Designing a nanobody against a Dabb family protein

A phenylalanine, its aromatic ring within reach of a binder, marks the site studied here on a Dabb family protein from Micrococcales. The binder is a nanobody of 120 residues. Every structure and binding effect described is a computational prediction, with no experimental measurement behind it.

The target sequence, possibly one domain of the protein, is: MTAVRHTVAFALPHPPDSAEEAAFLADARRLATIPGVEGFVVLRADGGELPLALSMEFADRDAYAAYDADPLHRDFVERRWLPTVTAFQEADFAVVPPPSALG

The starting nanobody is: QVQLQESGGGLVQPGGSLRLSCTASESIDSLLFIGWYRQISGKERELVARIYTDDGRADYSDSVKGRFTITRDNTKNTVYLQMNSLKRGDTAVYYCNALRKSEYYGRLIWGQGTQVTVSS

Computed backbone of the complex, before any changes:
Amino acid sequence: MTAVRHTVAFALPHPPDSAEEAAFLADARRLATIPGVEGFVVLRADGGELPLALSMEFADRDAYAAYDADPLHRDFVERRWLPTVTAFQEADFAVVPPPSALG
Amino acid sequence: QVQLQESGGGLVQPGGSLRLSCTASESIDSLLFIGWYRQISGKERELVARIYTDDGRADYSDSVKGRFTITRDNTKNTVYLQMNSLKRGDTAVYYCNALRKSEYYGRLIWGQGTQVTVSS
């Protein structure tokens, strides 16, 4: 099994630190409550065209697929993501584990 | 950049019909989906209907099922929303909307909106 890090950079039509941005991000943070989501963070870019990102980790591809199908995630996509986000870039990574650390 | 242009809005009596059009500036087949959202005054935009370009399947909101039909004409890069049995609650600005997605990148595209008013 290989852990997966799912990251999506995105843009909103709202100014940084606006009430509208904060409300969107509050709704996005509810995704962290979905079973199997670990290490959920909201990020600001240090440059580039997509100023925000969500990033989260799953123990394996099955956990990621369950998240993708979860009703809370599907509702967020339909009611918040698609009507609000202007552009996005997904990046999924297989986690490269550290070497077995203890001698 | 894909651009979307709506037309066909207007004033209609309850029980009447309207047909909205949305023309894309490039082939509809380059879009993952294209369809319609609406914004009722004082509310957030909500899905009305969309059509997926790969298999032609359509999604409708529960509030319009049986009354509205989305279709496309690829030769004109146009989708249509046939709106029958209109109710006062259908009064809204209707926006054409599309997702252009290649592999991992997505761009959501919106038209300017067309007003539909159901009133006597």

Numbering runs sequentially along each chain and follows no antibody scheme. That phenylalanine is the target's F88, on a strand running from T86 to Q89. Nearby are its helical E78 and its loop residues E49, L50, L82, P83 and V85. The nanobody's CDR3 lies along the strand, while its F33 meets L82, its R50 pairs with E78, and its framework residues Y37 and W110 rest on P83. All mutations are in the nanobody, and each trial is compared with the best design so far, called the reference.

What happens with R100Y/G106W, both in CDR3? R100 has no lasting contact with the target, and G106 forms a backbone hydrogen bond with the target's F88. Predicted affinity rises sharply, and this design becomes the reference. W106 keeps the bond and lays its ring against F88, while Y100 stays off the target. The binder's Y105 gains contact with the target's E49 and L50, though K101 lets go of F88 and E90, and Y104 loses a backbone bond to E90. Covering F88 with a large ring is a plausible cause, but Y100 may contribute.

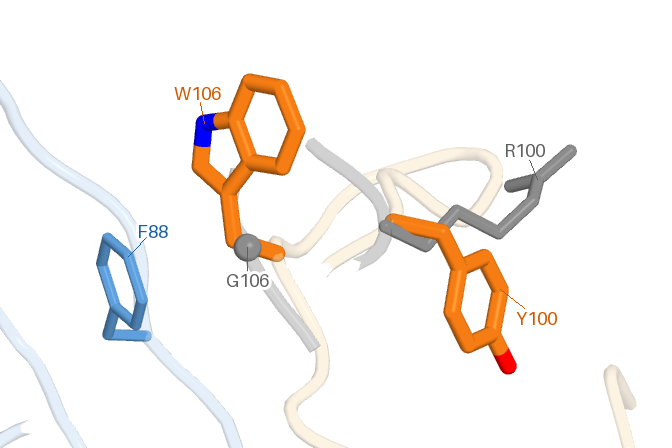
G106W and R100Y with the target's F88, showing old side chains in gray, new ones in orange and target residues in blue. The close-ups each come from a single predicted structure, whose polar contacts are dashed; the text goes by what most predictions agree on, which may be fewer bonds.

How does Y105N/R107A fare? In CDR3, Y105 lies against the target's E49, L50 and Q89, while R107 only grazes E49, T86 and A87. The pair is predicted to be very harmful. N105 retains L50 alone, and A107 no longer reaches E49. A polar amide may be a poor neighbor for leucine, or the long arginine may be missed.

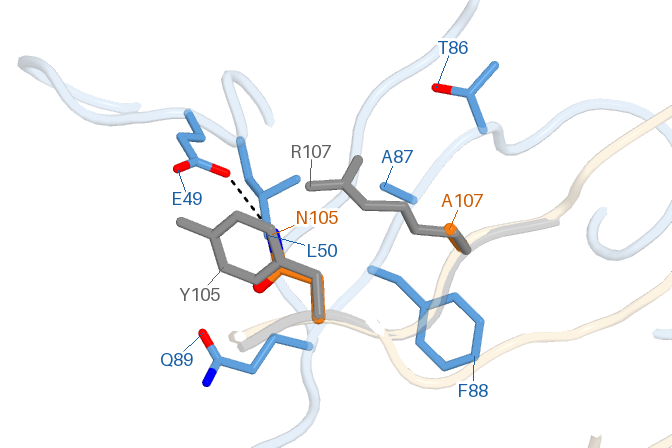
Y105N and R107A near the target's E49, L50 and T86 through Q89.

And F33I/Y105L? F33, in CDR1, rests on the target's L82, and Y105 still meets E49, L50 and Q89. Predicted affinity falls steeply. I33 does not hold on to L82, L105 keeps L50 and Q89, and the binder's Y104 loses a backbone bond to Q89. L108 newly reaches F88, but the uncovering of L82 may outweigh that, and either mutation could be responsible.

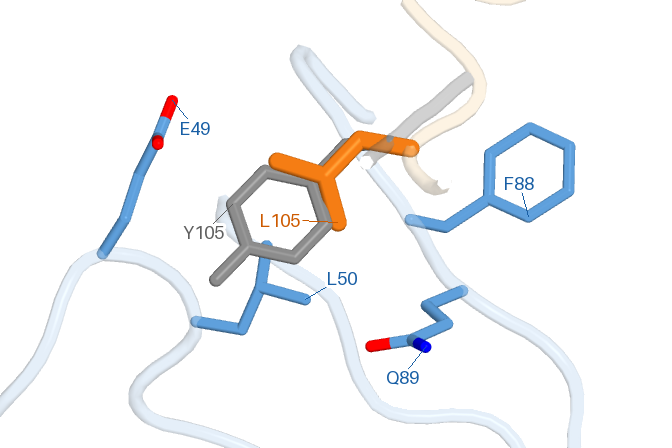
Y105L among the target's E49, L50, F88 and Q89.

What of I28L/Y105I? I28 sits in CDR1 without a regular target partner, and Y105 has the same three neighbors. Predicted affinity rises, and both mutations enter the reference. L28 also stays off the target, and I105 touches only L50. Isoleucine may suit that leucine or favor an extended backbone, but the reduced contact does not explain the gain, and L28 may share in it.

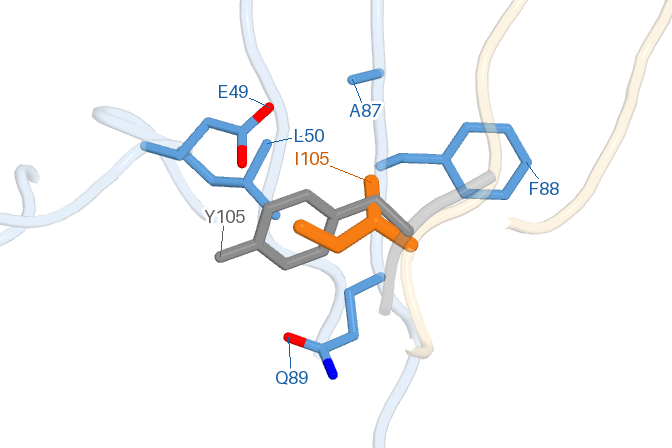
Y105I with the target's E49, L50, A87, F88 and Q89.

What does Y104G do on its own? This CDR3 tyrosine just brushes the target's Q89. The mutation is predicted to be helpful and is carried forward. G104 makes a backbone hydrogen bond to Q89. Glycine allows backbone angles that other residues resist, which probably lets the loop settle against the strand.

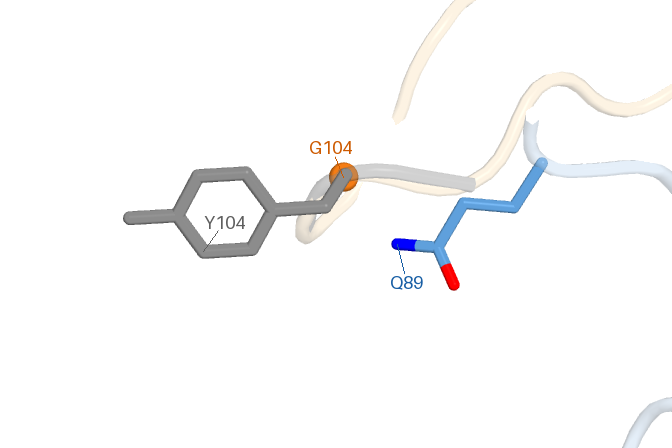
Y104G beside the target's Q89.

Where does F33W/R107G lead? F33 contacts the target's L82, and in the current reference R107 forms a salt bridge with the target's E49. The result is a large fall in predicted affinity. W33 still meets L82, but G107 only skims T86 and A87. Losing the bridge and loosening the backbone are likely costs, although the bulkier tryptophan cannot be cleared.

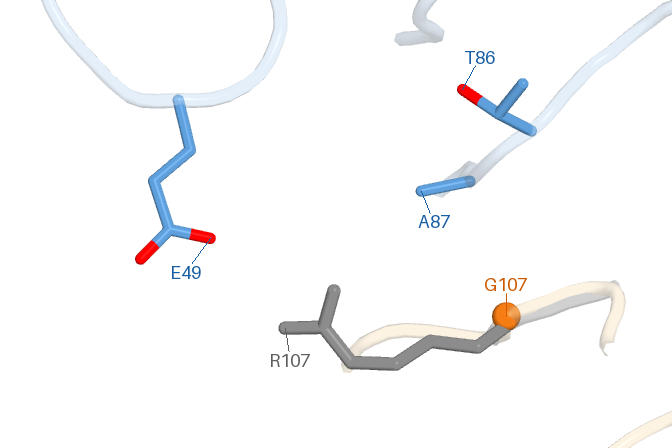
R107G near the target's E49, T86 and A87.

Next, how does G104S/I105L compare? G104 bonds through its backbone to the target's Q89, and I105 leans on L50. Predicted affinity falls. S104 still hydrogen bonds to Q89, and L105 reaches E49 and Q89 as well as L50. The wider contact does not account for a loss, so the loop may simply take a better shape with glycine and isoleucine.

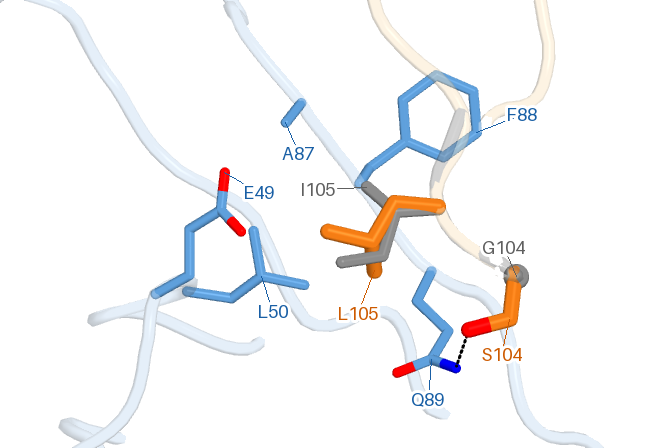
I105L and G104S with the target's E49, L50, A87, F88 and Q89.

What follows from L99F/G104P? L99, in CDR3, sits against the target's F88, and G104 holds its bond to Q89. This combination is predicted to be strongly harmful. F99 touches both L82 and F88, while P104 touches Q89 without the bond. Elsewhere the binder's Y37 loses a hydrogen bond to the target's E78, its D59 comes near that like charge, and its L108 trades L82 for T86. A rigid proline, a crowding ring or both may be shifting the interface.

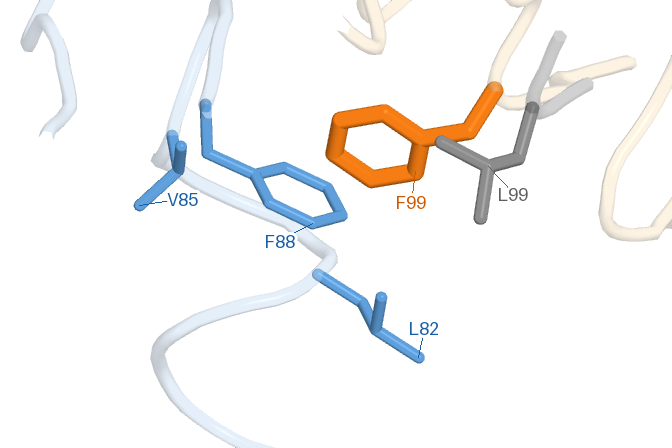
L99F among the target's L82, V85 and F88.

Consider L32E/A58T, in CDR1 and CDR2, where neither original residue keeps contact with the target: what changes? Predicted affinity holds about level, and the reference stays. E32 and T58 find no partners either, which probably explains the tolerance.

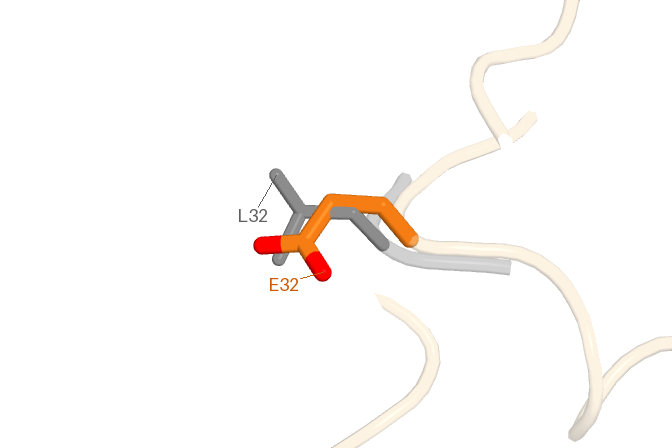
L32E, with no target residue close enough to be drawn.

What about W106Y/R107D? W106 covers the target's F88 and bonds to its backbone, and R107 pairs with E49. Predicted affinity falls a long way. Y106 keeps both interactions, but D107 loses the bridge, and the G104 bond to Q89 and the I105 contact with L50 disappear too. Placing an acid near the acidic E49 is the likelier problem, though the smaller ring may add to it.

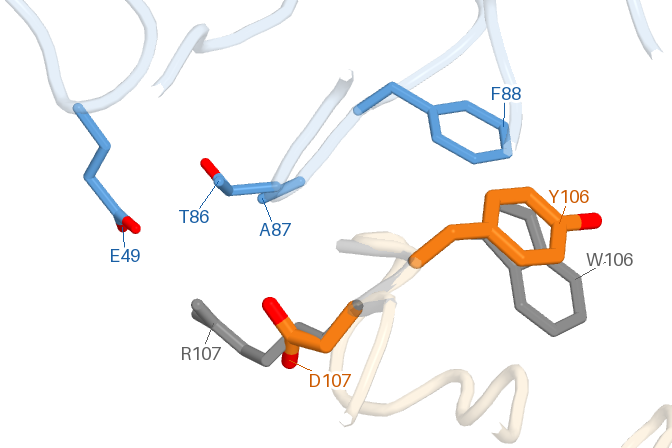
W106Y and R107D with the target's E49, T86, A87 and F88.

How does the design respond to D29S/R107Y? D29, in CDR1, has no settled target contact, and R107 makes the bridge to E49. The pair is predicted to be harmless but brings no clear gain, so it is not kept. S29 remains off the target, while Y107 hydrogen bonds to E49 and lies against A87. A long neutral side chain that can donate a hydrogen bond apparently stands in for the charge.

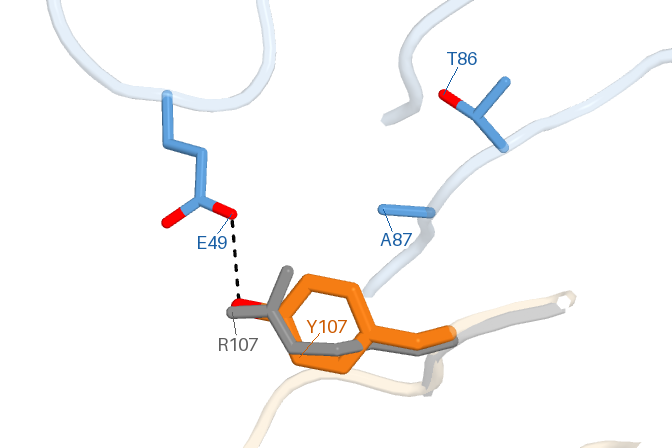
R107Y beside the target's E49, T86 and A87.

What is the effect of L108N? This CDR3 leucine nestles among the target's L82, V85 and F88 and shares a backbone bond with T86. Predicted affinity is essentially unchanged, and leucine stays. N108 keeps the T86 bond, rests against that residue, and hydrogen bonds to the backbone of L82 and V85. These polar bonds seem to repay the lost hydrophobic contact.

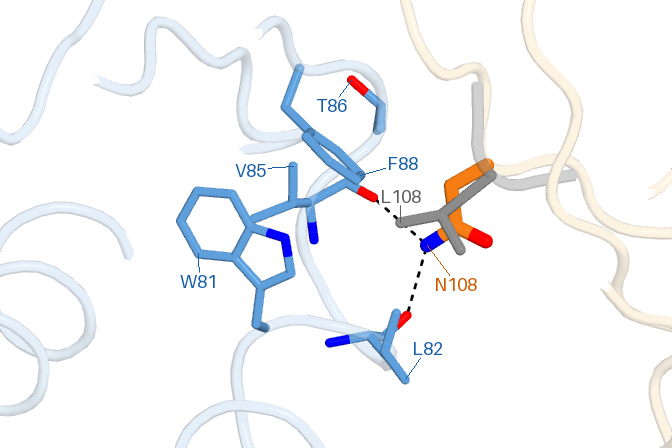
L108N with the target's W81, L82, V85, T86 and F88.

And if the mutations are G104R/R107P? They replace the glycine bonded to the target's Q89 and the arginine paired with E49. Predicted affinity falls heavily. R104 keeps the Q89 bond and takes over the E49 bridge, W106 gains contact with Q89 and E90, and P107 hardly meets T86 and A87. Moving the bridge is not enough, perhaps because proline strains the paired backbone or because glycine's flexibility is gone.

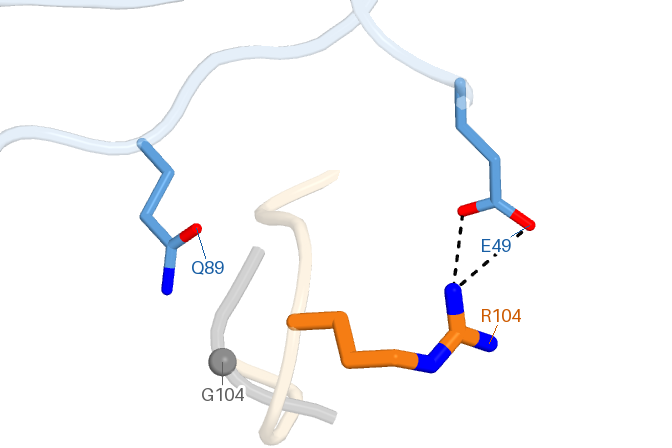
G104R near the target's E49 and Q89.

What comes of R50S? The binder's R50, in CDR2, forms a salt bridge with the target's E78. The mutation is predicted to be harmful. S50 scarcely reaches E78. The binder's Y52 gains a hydrogen bond to that glutamate and Y37 switches to its backbone, but the acidic D59 now sits close to it. The arginine probably both holds E78 and offsets the neighboring negative charge.

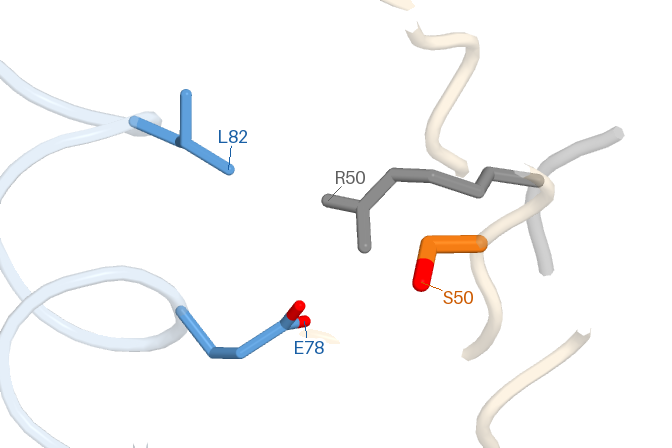
R50S with the target's E78 and L82.

How does G104N/W106P turn out? G104 bonds to the target's Q89, and W106 meets F88 with both ring and backbone. There is a steep fall in predicted affinity. Both backbone bonds persist and I105 gains contact with E49, but P106 no longer covers F88. That lost cover is a likely cause, with proline's stiffness and the replaced glycine as other candidates.

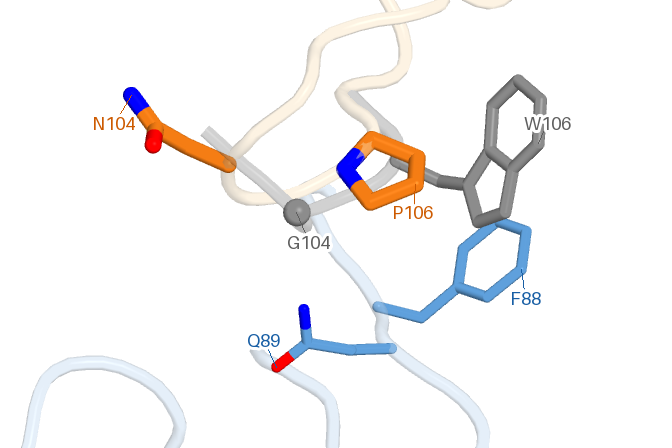
W106P and G104N with the target's F88 and Q89.

What does L32D/R107Y bring? L32 makes no sustained target contact, and R107 pairs with E49. The change is predicted to be neutral and is not adopted. D32 stays away from the target, and Y107 again bonds to E49 and touches A87, although I105 slips off L50. Tyrosine once more looks like a fair substitute for this arginine.

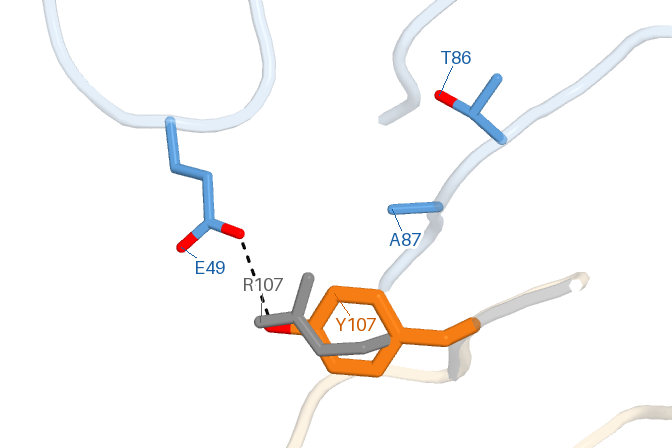
R107Y, made together with L32D, near the target's E49, T86 and A87.

What happens with L99T, at the leucine resting on the target's F88? Predicted affinity falls. T99 has no lasting target contact, presumably because this shorter, more polar side chain cannot reach the ring.

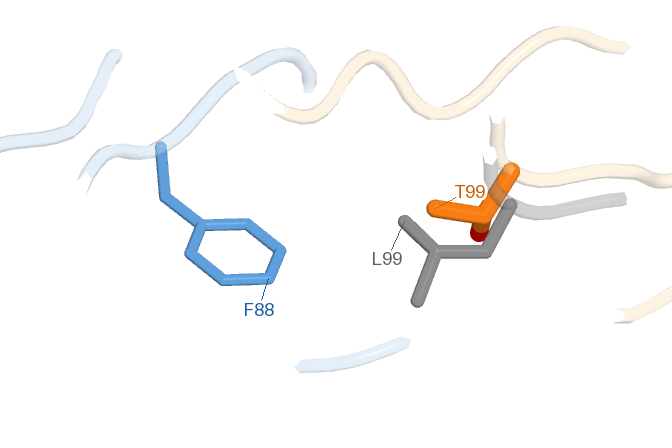
L99T beside the target's F88.

The best design overall carries I28L/R100Y/Y104G/Y105I/G106W. Its predicted affinity is far above that of the start, and its interface is modelled with confidence.

Its sequence is: QVQLQESGGGLVQPGGSLRLSCTASESLDSLLFIGWYRQISGKERELVARIYTDDGRADYSDSVKGRFTITRDNTKNTVYLQMNSLKRGDTAVYYCNALYKSEGIWRLIWGQGTQVTVSS

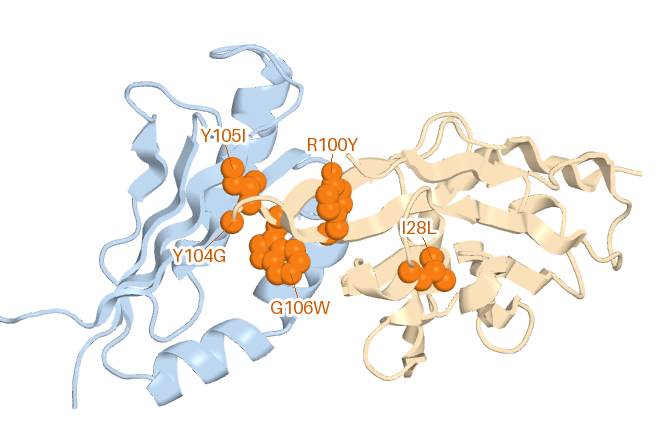
The whole final complex, with the target in pale blue, the binder in pale orange and side chains that differ from the start as orange spheres.

For this target, the predictions favor a CDR3 that bonds along the backbone of T86 and F88 and surrounds the F88 ring with hydrophobic side chains, leucine at binder position 99 and tryptophan at 106. They favor glycine at 104 beside the target's Q89 and isoleucine at 105 against its L50. The target's glutamates call for partners: arginine at binder position 50 for E78, and arginine or tyrosine at 107 for E49. Position 108 accepts leucine or asparagine, and the best design keeps F33 on the target's L82, with Y37 and W110 on P83. Binder positions 29, 32 and 58 appear tolerant.

The predictions argue against shortening R50 or L99 to a small polar residue. They also caution against proline at 104, 106 or 107, a tiny or acidic residue at 107, and replacing F33, though each of those was tested only alongside another mutation.